Fitting a nanobody to a ketosteroid isomerase-related protein

A binder at this site must cover exposed aromatic and aliphatic side chains while accommodating the charged and polar groups beside them, which are costly to strip of water. The target is a ketosteroid isomerase-related protein from Hyphomicrobiales, and the site spans helices, strands and loops. All structures and outcomes here are computed predictions, not laboratory measurements.

Target sequence: MQARDTAEVIRRFNQALEEHNPAIFEDLVAPDCVMESIQPAPNGTRYEGYDVNLTFWQAMAADRVNLFEVEDIFVMGDRANIRWRFHFGDDGSVRGVSLIRVRDGRIVEALAYAKIPGQSAPLPK

Starting nanobody: DVQLVESGGGLVQAGGSLRLSCAASGFTLGDYYSYWGRQAPGKGREWVSGINRGDDDTYYASSVKGRFTISRDNAKNTLYLQMNNLKPEDTALYYCATVRLDRRLFYIMPPYWGQGTQVTVSS

Folding the sequences together gives this model.
Amino acid sequence: MQARDTAEVIRRFNQALEEHNPAIFEDLVAPDCVMESIQPAPNGTRYEGYDVNLTFWQAMAADRVNLFEVEDIFVMGDRANIRWRFHFGDDGSVRGVSLIRVRDGRIVEALAYAKIPGQSAPLPK
Amino acid sequence: DVQLVESGGGLVQAGGSLRLSCAASGFTLGDYYSYWGRQAPGKGREWVSGINRGDDDTYYASSVKGRFTISRDNAKNTLYLQMNNLKPEDTALYYCATVRLDRRLFYIMPPYWGQGTQVTVSS
């Protein structure tokens, strides 16, 4: 059972985003990591492998306009759920959840889901 | 059009130095997270060093920390990588990239990549 190791990976993941420090991710992404982003519908974009997943998380961390706010963390074994609110600077926010699986101290799977942005008001096209 | 053009590669003896340049056109480099990556023959791409927009913070892979320095000249719209104390394992095609994040959709647009500049370090 590796719940303590999983919790430490999640703490460092959140630290990278909260502190805007992309270098922390170098040791957190598995060589075979798979991520599914939120867009486009219905499946999101699938990112496979170390380099593209590292690039994605580093871009997220390096963007100092964004504010990543953790609402709750639930860890069970090698899996974690992070409930979050993501602030777009002055543009508003969205709430979501990341479903994360860890192996050998690194993230091997990250599936992101969010409340549908802009669906409560008409969107300009 | 957006374009990134790398230069400054070449053959160098172990222990030597090189300075790579990445000239950007069609956009303002300092508005985006930028990084240097490398790809050795038969291997996947490896992140080497990154710099935040606004010229504030720099970051390095553990394998190059203390030897490489990333910088940006906003007046010239150019990214640099100063590589010191080069080792044979630094041999690779070096490329620069910019990352454009759609923060509303948690989506990166595919990075713009240059063609790369070859660095070969002989023992």

Numbering runs sequentially along each chain, with no antibody scheme. Each step makes replacements in the working design, the best nanobody so far, and is compared with it. Replacements are carried forward only where stated.

The first step is R103K in CDR3, where arginine lies against target V65 and F86. The replacement is predicted to be neutral. Lysine instead forms a salt bridge with target D63 and a hydrogen bond with N66, plausibly an even trade.

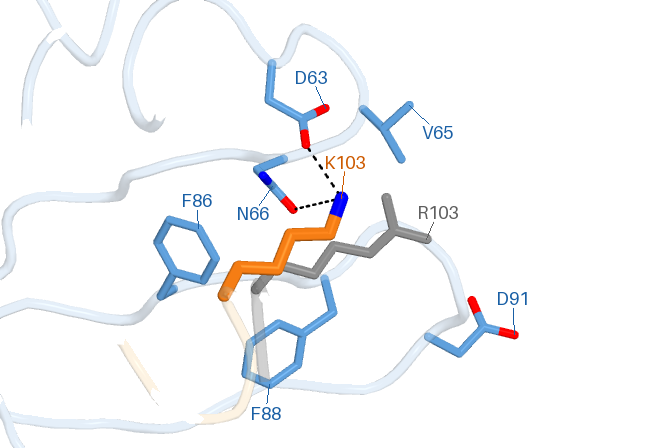
R103K, with the old side chain gray, the new one orange, and target residues including D63, N66 and F86 blue. Throughout, dashed lines are the polar contacts of just the one model drawn; a bond that most other predictions lack is treated as absent in the text.

R104N replaces an arginine that rests on target F88 and pairs with D91. The variant scores about level with the working design. Asparagine only grazes target L123, so that salt bridge appears dispensable.

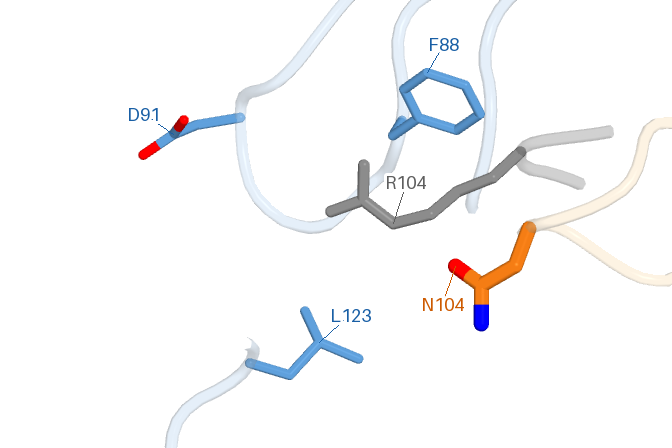
R104N with target F88, D91 and L123.

R104S puts serine in place of the same arginine, the partner of target F88 and D91. Predicted binding is weaker. No reliable bound arrangement emerges, leaving the difference from asparagine unexplained.

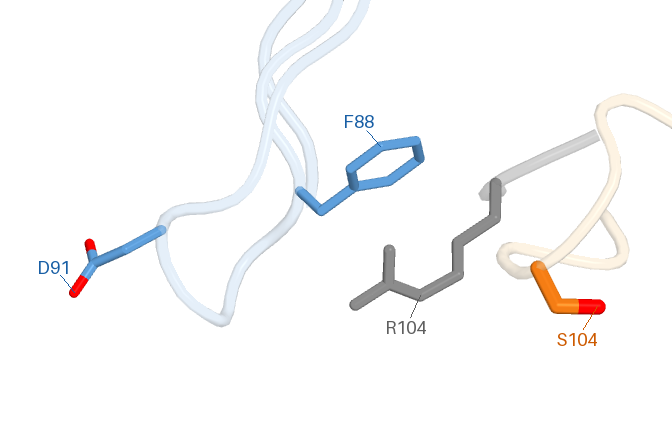
R104S with target F88 and D91.

Next, R103E reverses the charge beside target V65 and F86, while Y107F alters a tyrosine that brushes target T45, Y47 and F56. The pair scores below the working design, and its placement is uncertain. Glutamate might be repelled by target D63, but neither replacement is isolated.

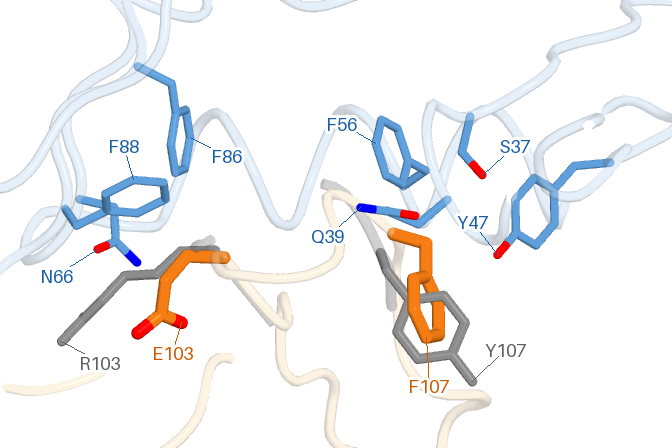
R103E and Y107F with target Y47, F56, N66 and F86.

F106V shrinks a phenylalanine nestled among target I38, M60, W84, F86 and V94. Predicted affinity falls. The complex cannot be modelled with confidence, but valine is probably too short to span this hydrophobic cluster.

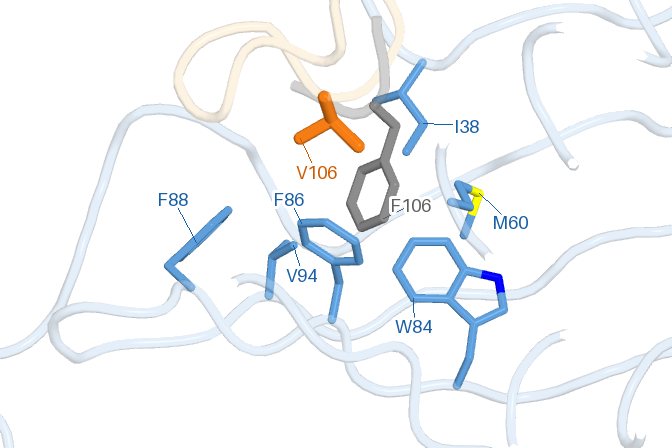
F106V among target I38, M60, W84, F86 and V94.

Y107T replaces the tyrosine that lightly touches target T45, Y47 and F56. It is predicted to be beneficial and joins the working design. Threonine skims the same residues plus target S37 and Q39, which hardly explains the gain. Its branched side chain may favor an extended backbone, since the neighboring binder residues F106 and I108 now make backbone hydrogen bonds to target S37 and Y47, respectively.

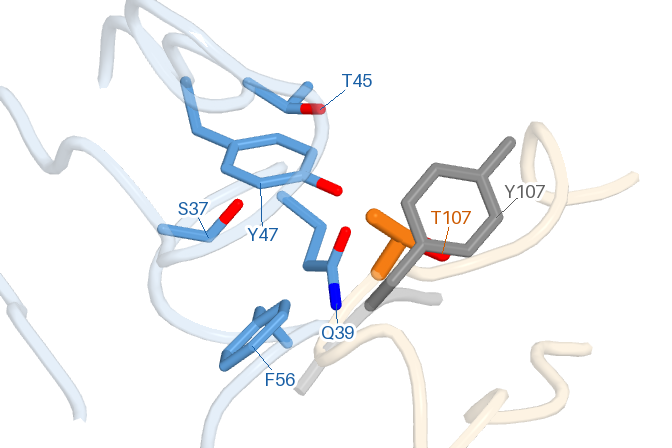
Y107T with target S37, Q39, T45, Y47 and F56.

R103Y and F106L come together. The arginine now pairs with target D63 and touches V65, F86 and F88, while the phenylalanine occupies the hydrophobic cluster. Predicted binding is far weaker. Tyrosine lies against target D63, N66, F86 and F88 without a salt bridge. Leucine gains a backbone hydrogen bond to target Q39 but reaches only I38 and V94 in the cluster. Lost charge and lost packing could both matter.

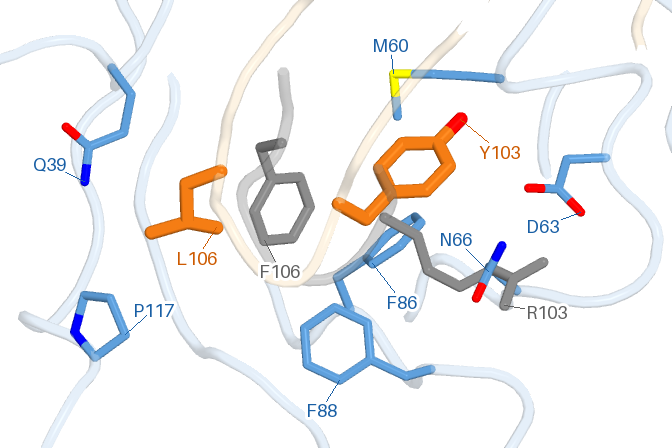
F106L and R103Y near target M60, D63, F86 and F88, with the old binder laid onto the new pose.

Y35R, in CDR1, replaces a tyrosine hydrogen-bonded to target T55. Predicted affinity is essentially unchanged. Arginine keeps that bond and adds a salt bridge to target D51, while binder W47 loses its hydrogen bond to target Q58. These effects may cancel.

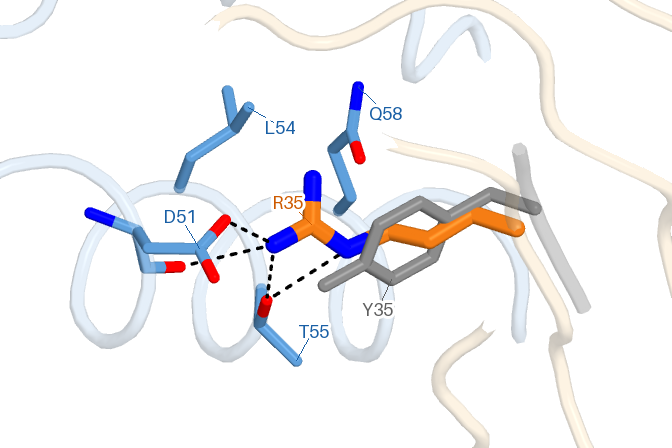
Y35R with target D51, T55 and Q58.

The next step combines Y33D with F106N. The tyrosine touches target P22 and A62 and hydrogen-bonds to Q58, and the phenylalanine sits in the cluster. The variant scores far below the working design, with no dependable pose. Exchanging two rings for small polar groups probably sacrifices much nonpolar contact, though each one's share is unknown.

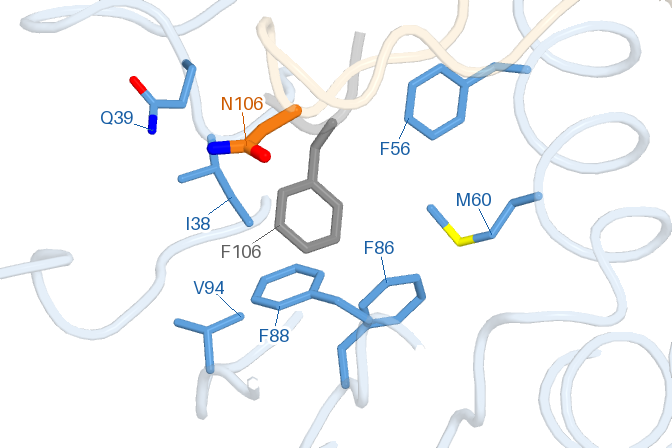
F106N near target I38, M60, F86 and V94, with the variant laid onto the earlier design's pose.

I108F enlarges an isoleucine lying against target Y47 and F56. It is predicted to be deleterious. Phenylalanine keeps both partners and adds target T55, but the backbone hydrogen bond to Y47 disappears, and binder R103 leaves target F86 and F88. The ring may displace the loop.

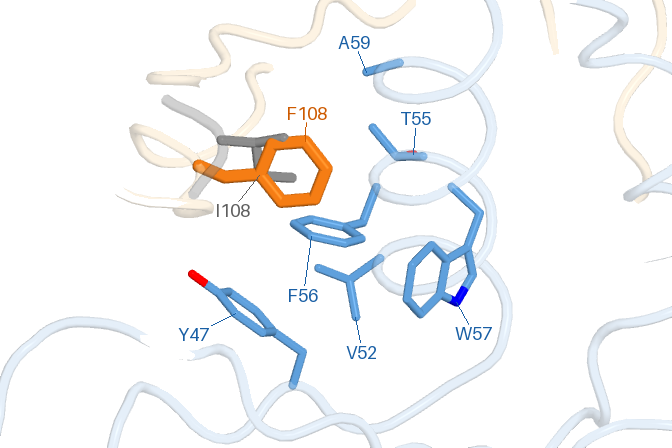
I108F with target Y47, T55 and F56.

R103Y alone removes the arginine that pairs with target D63 and touches V65, F86 and F88. Predicted affinity falls. Tyrosine contacts target M60 and D63 but cannot form a salt bridge, which, given the tolerance for lysine, suggests a preference for positive charge. The drop is smaller than when F106L accompanies it, implying that leucine carries its own cost.

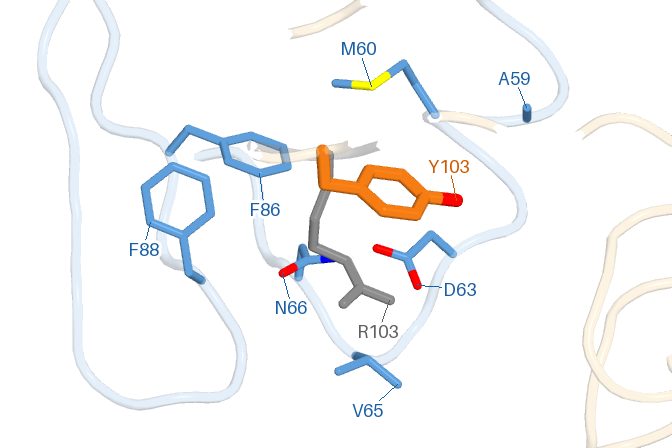
R103Y with target M60, D63, F86 and F88.

N52S and L105A shorten two side chains. The CDR2 asparagine hydrogen-bonds to the backbone of target A62, and the CDR3 leucine leans on target Q39. Predicted binding is stronger, and both replacements are kept. Serine barely reaches A62, while alanine retains its contact and adds a backbone-to-backbone hydrogen bond with Q39. Binder R53 gains a salt bridge to target D63, and binder R103 a hydrogen bond to the backbone of target F88. Less bulk may let the loops settle closer, but the credit cannot be divided.

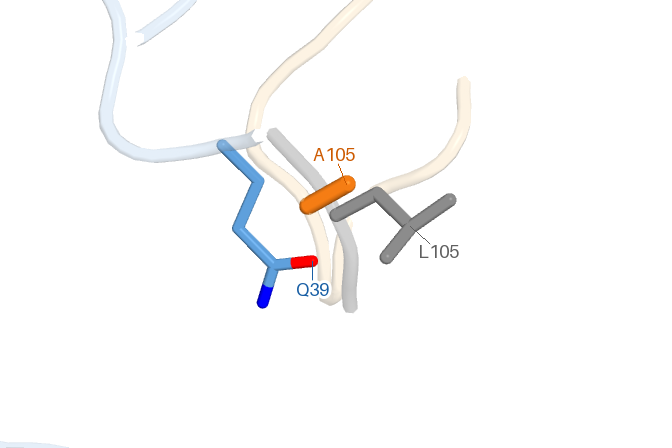
L105A beside target Q39.

D57N neutralizes a CDR2 aspartate that forms a salt bridge with target R64. Predicted affinity rises, and the replacement is carried forward. Asparagine simply rests against R64, so the contacts do not account for the gain. One possibility is that an amide costs less to desolvate than a carboxylate.

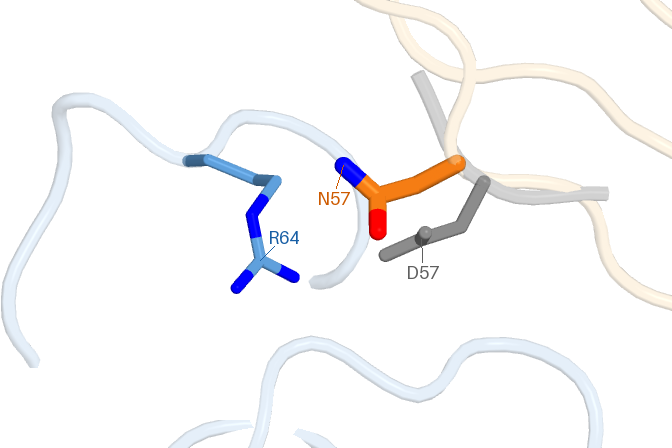
D57N beside target R64.

L101N replaces a CDR3 leucine that covers target F56, A59 and M60 on a helix. It is predicted to be strongly deleterious. Asparagine makes no lasting contact, and binder I108 loses touch with target T55. Although similar in size to leucine, the polar side chain probably suits this nonpolar patch poorly.

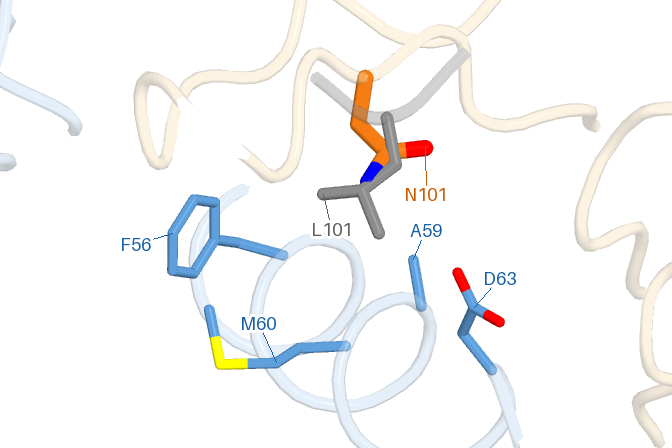
L101N with target F56, A59, M60 and D63.

S52F enlarges the serine beside target A62, while L101D replaces the leucine on the same helical patch. Predicted affinity falls sharply. Phenylalanine touches target A62 and D63, and aspartate sits near the like charge of D63. Binder A105 and F106 lose their backbone hydrogen bonds. Given L101N, losing leucine could suffice, with repulsion or bulk perhaps adding to the cost.

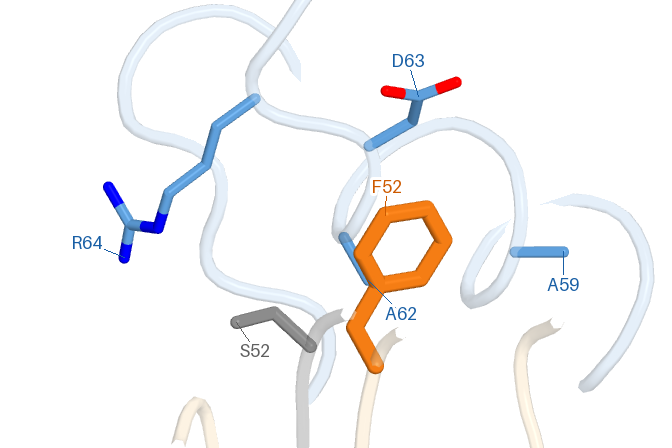
S52F with target A59, A62, D63 and R64.

F106Q and I108M change the ring in the cluster and the isoleucine on target Y47, T55 and F56. Together they score far below the working design. Glutamine reaches only target I38 and F86, whereas methionine preserves most of isoleucine's contacts. The missing ring is the likelier cause, though this step does not isolate it.

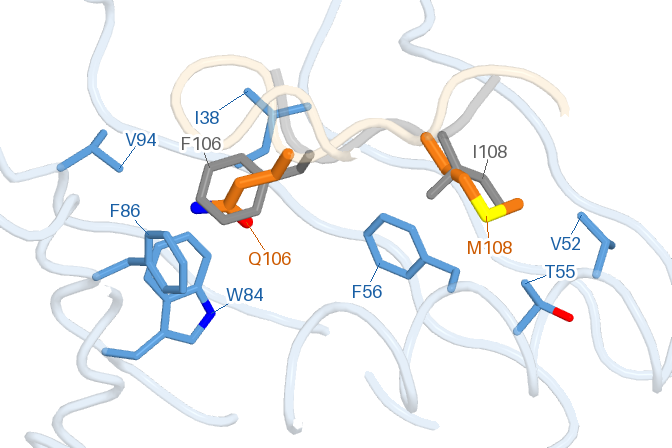
F106Q and I108M with target I38, T55, F56 and F86.

R104W replaces the arginine on target F88, which now pairs with D90. Predicted binding is much weaker. Tryptophan touches target F88, P117 and G118, while binder R103 switches from target D63 to D90 and binder A105 loses its hydrogen bond to target Q39. Since asparagine is tolerated here in the starting design, disturbance of the loop seems a better explanation than lost charge alone.

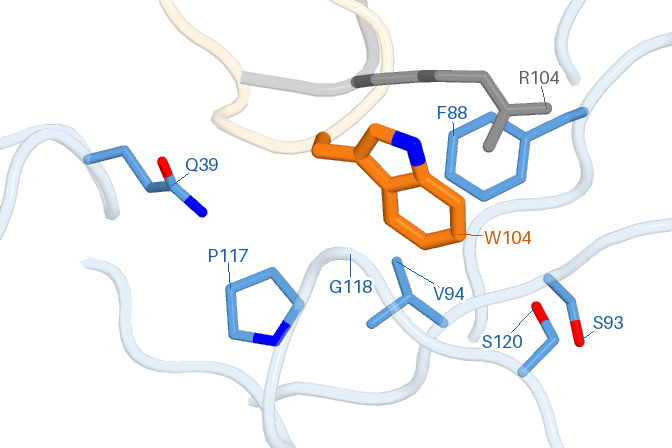
R104W with target Q39, F88, P117 and G118.

The best design overall carries N52S, D57N, L105A and Y107T. It scores far above the start, and its interface is predicted with confidence.

Final sequence: DVQLVESGGGLVQAGGSLRLSCAASGFTLGDYYSYWGRQAPGKGREWVSGISRGDDNTYYASSVKGRFTISRDNAKNTLYLQMNNLKPEDTALYYCATVRLDRRAFTIMPPYWGQGTQVTVSS

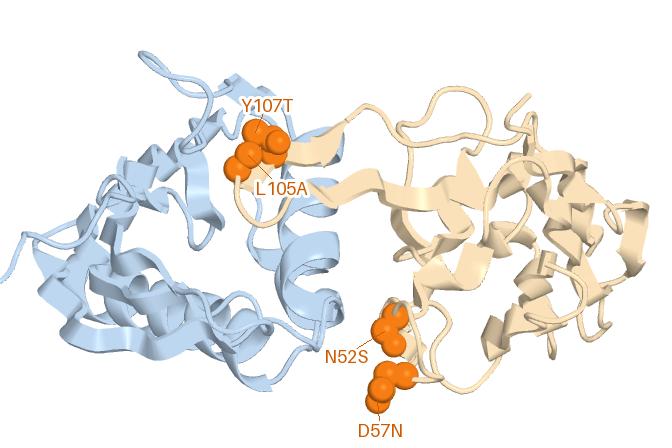
The final complex, with the target pale blue, the binder pale orange, and side chains that differ from the start as orange spheres.

The predictions favor a hydrophobic center in the binder's CDR3: phenylalanine at 106 among target I38, M60, W84, F86, F88 and V94, leucine at 101 on target F56, A59 and M60, and isoleucine at 108 against target Y47 and F56. Backbone hydrogen bonds to target S37, Q39 and Y47 accompany this packing. Binder Y33, W47 and Y59 add aromatic contacts around target Q58 and P22, although none is tested alone.

Around that center, the predictions favor a positive side chain at binder position 103 near target D63, threonine at 107, asparagine over aspartate at 57, and small residues at 52 and 105 taken together. They disfavor polar residues at 101, smaller or polar ones at 106, serine at 104, and new aromatic rings at 103, 104 or 108. An added contact appears to be worth little when it costs the loop its existing hydrogen bonds.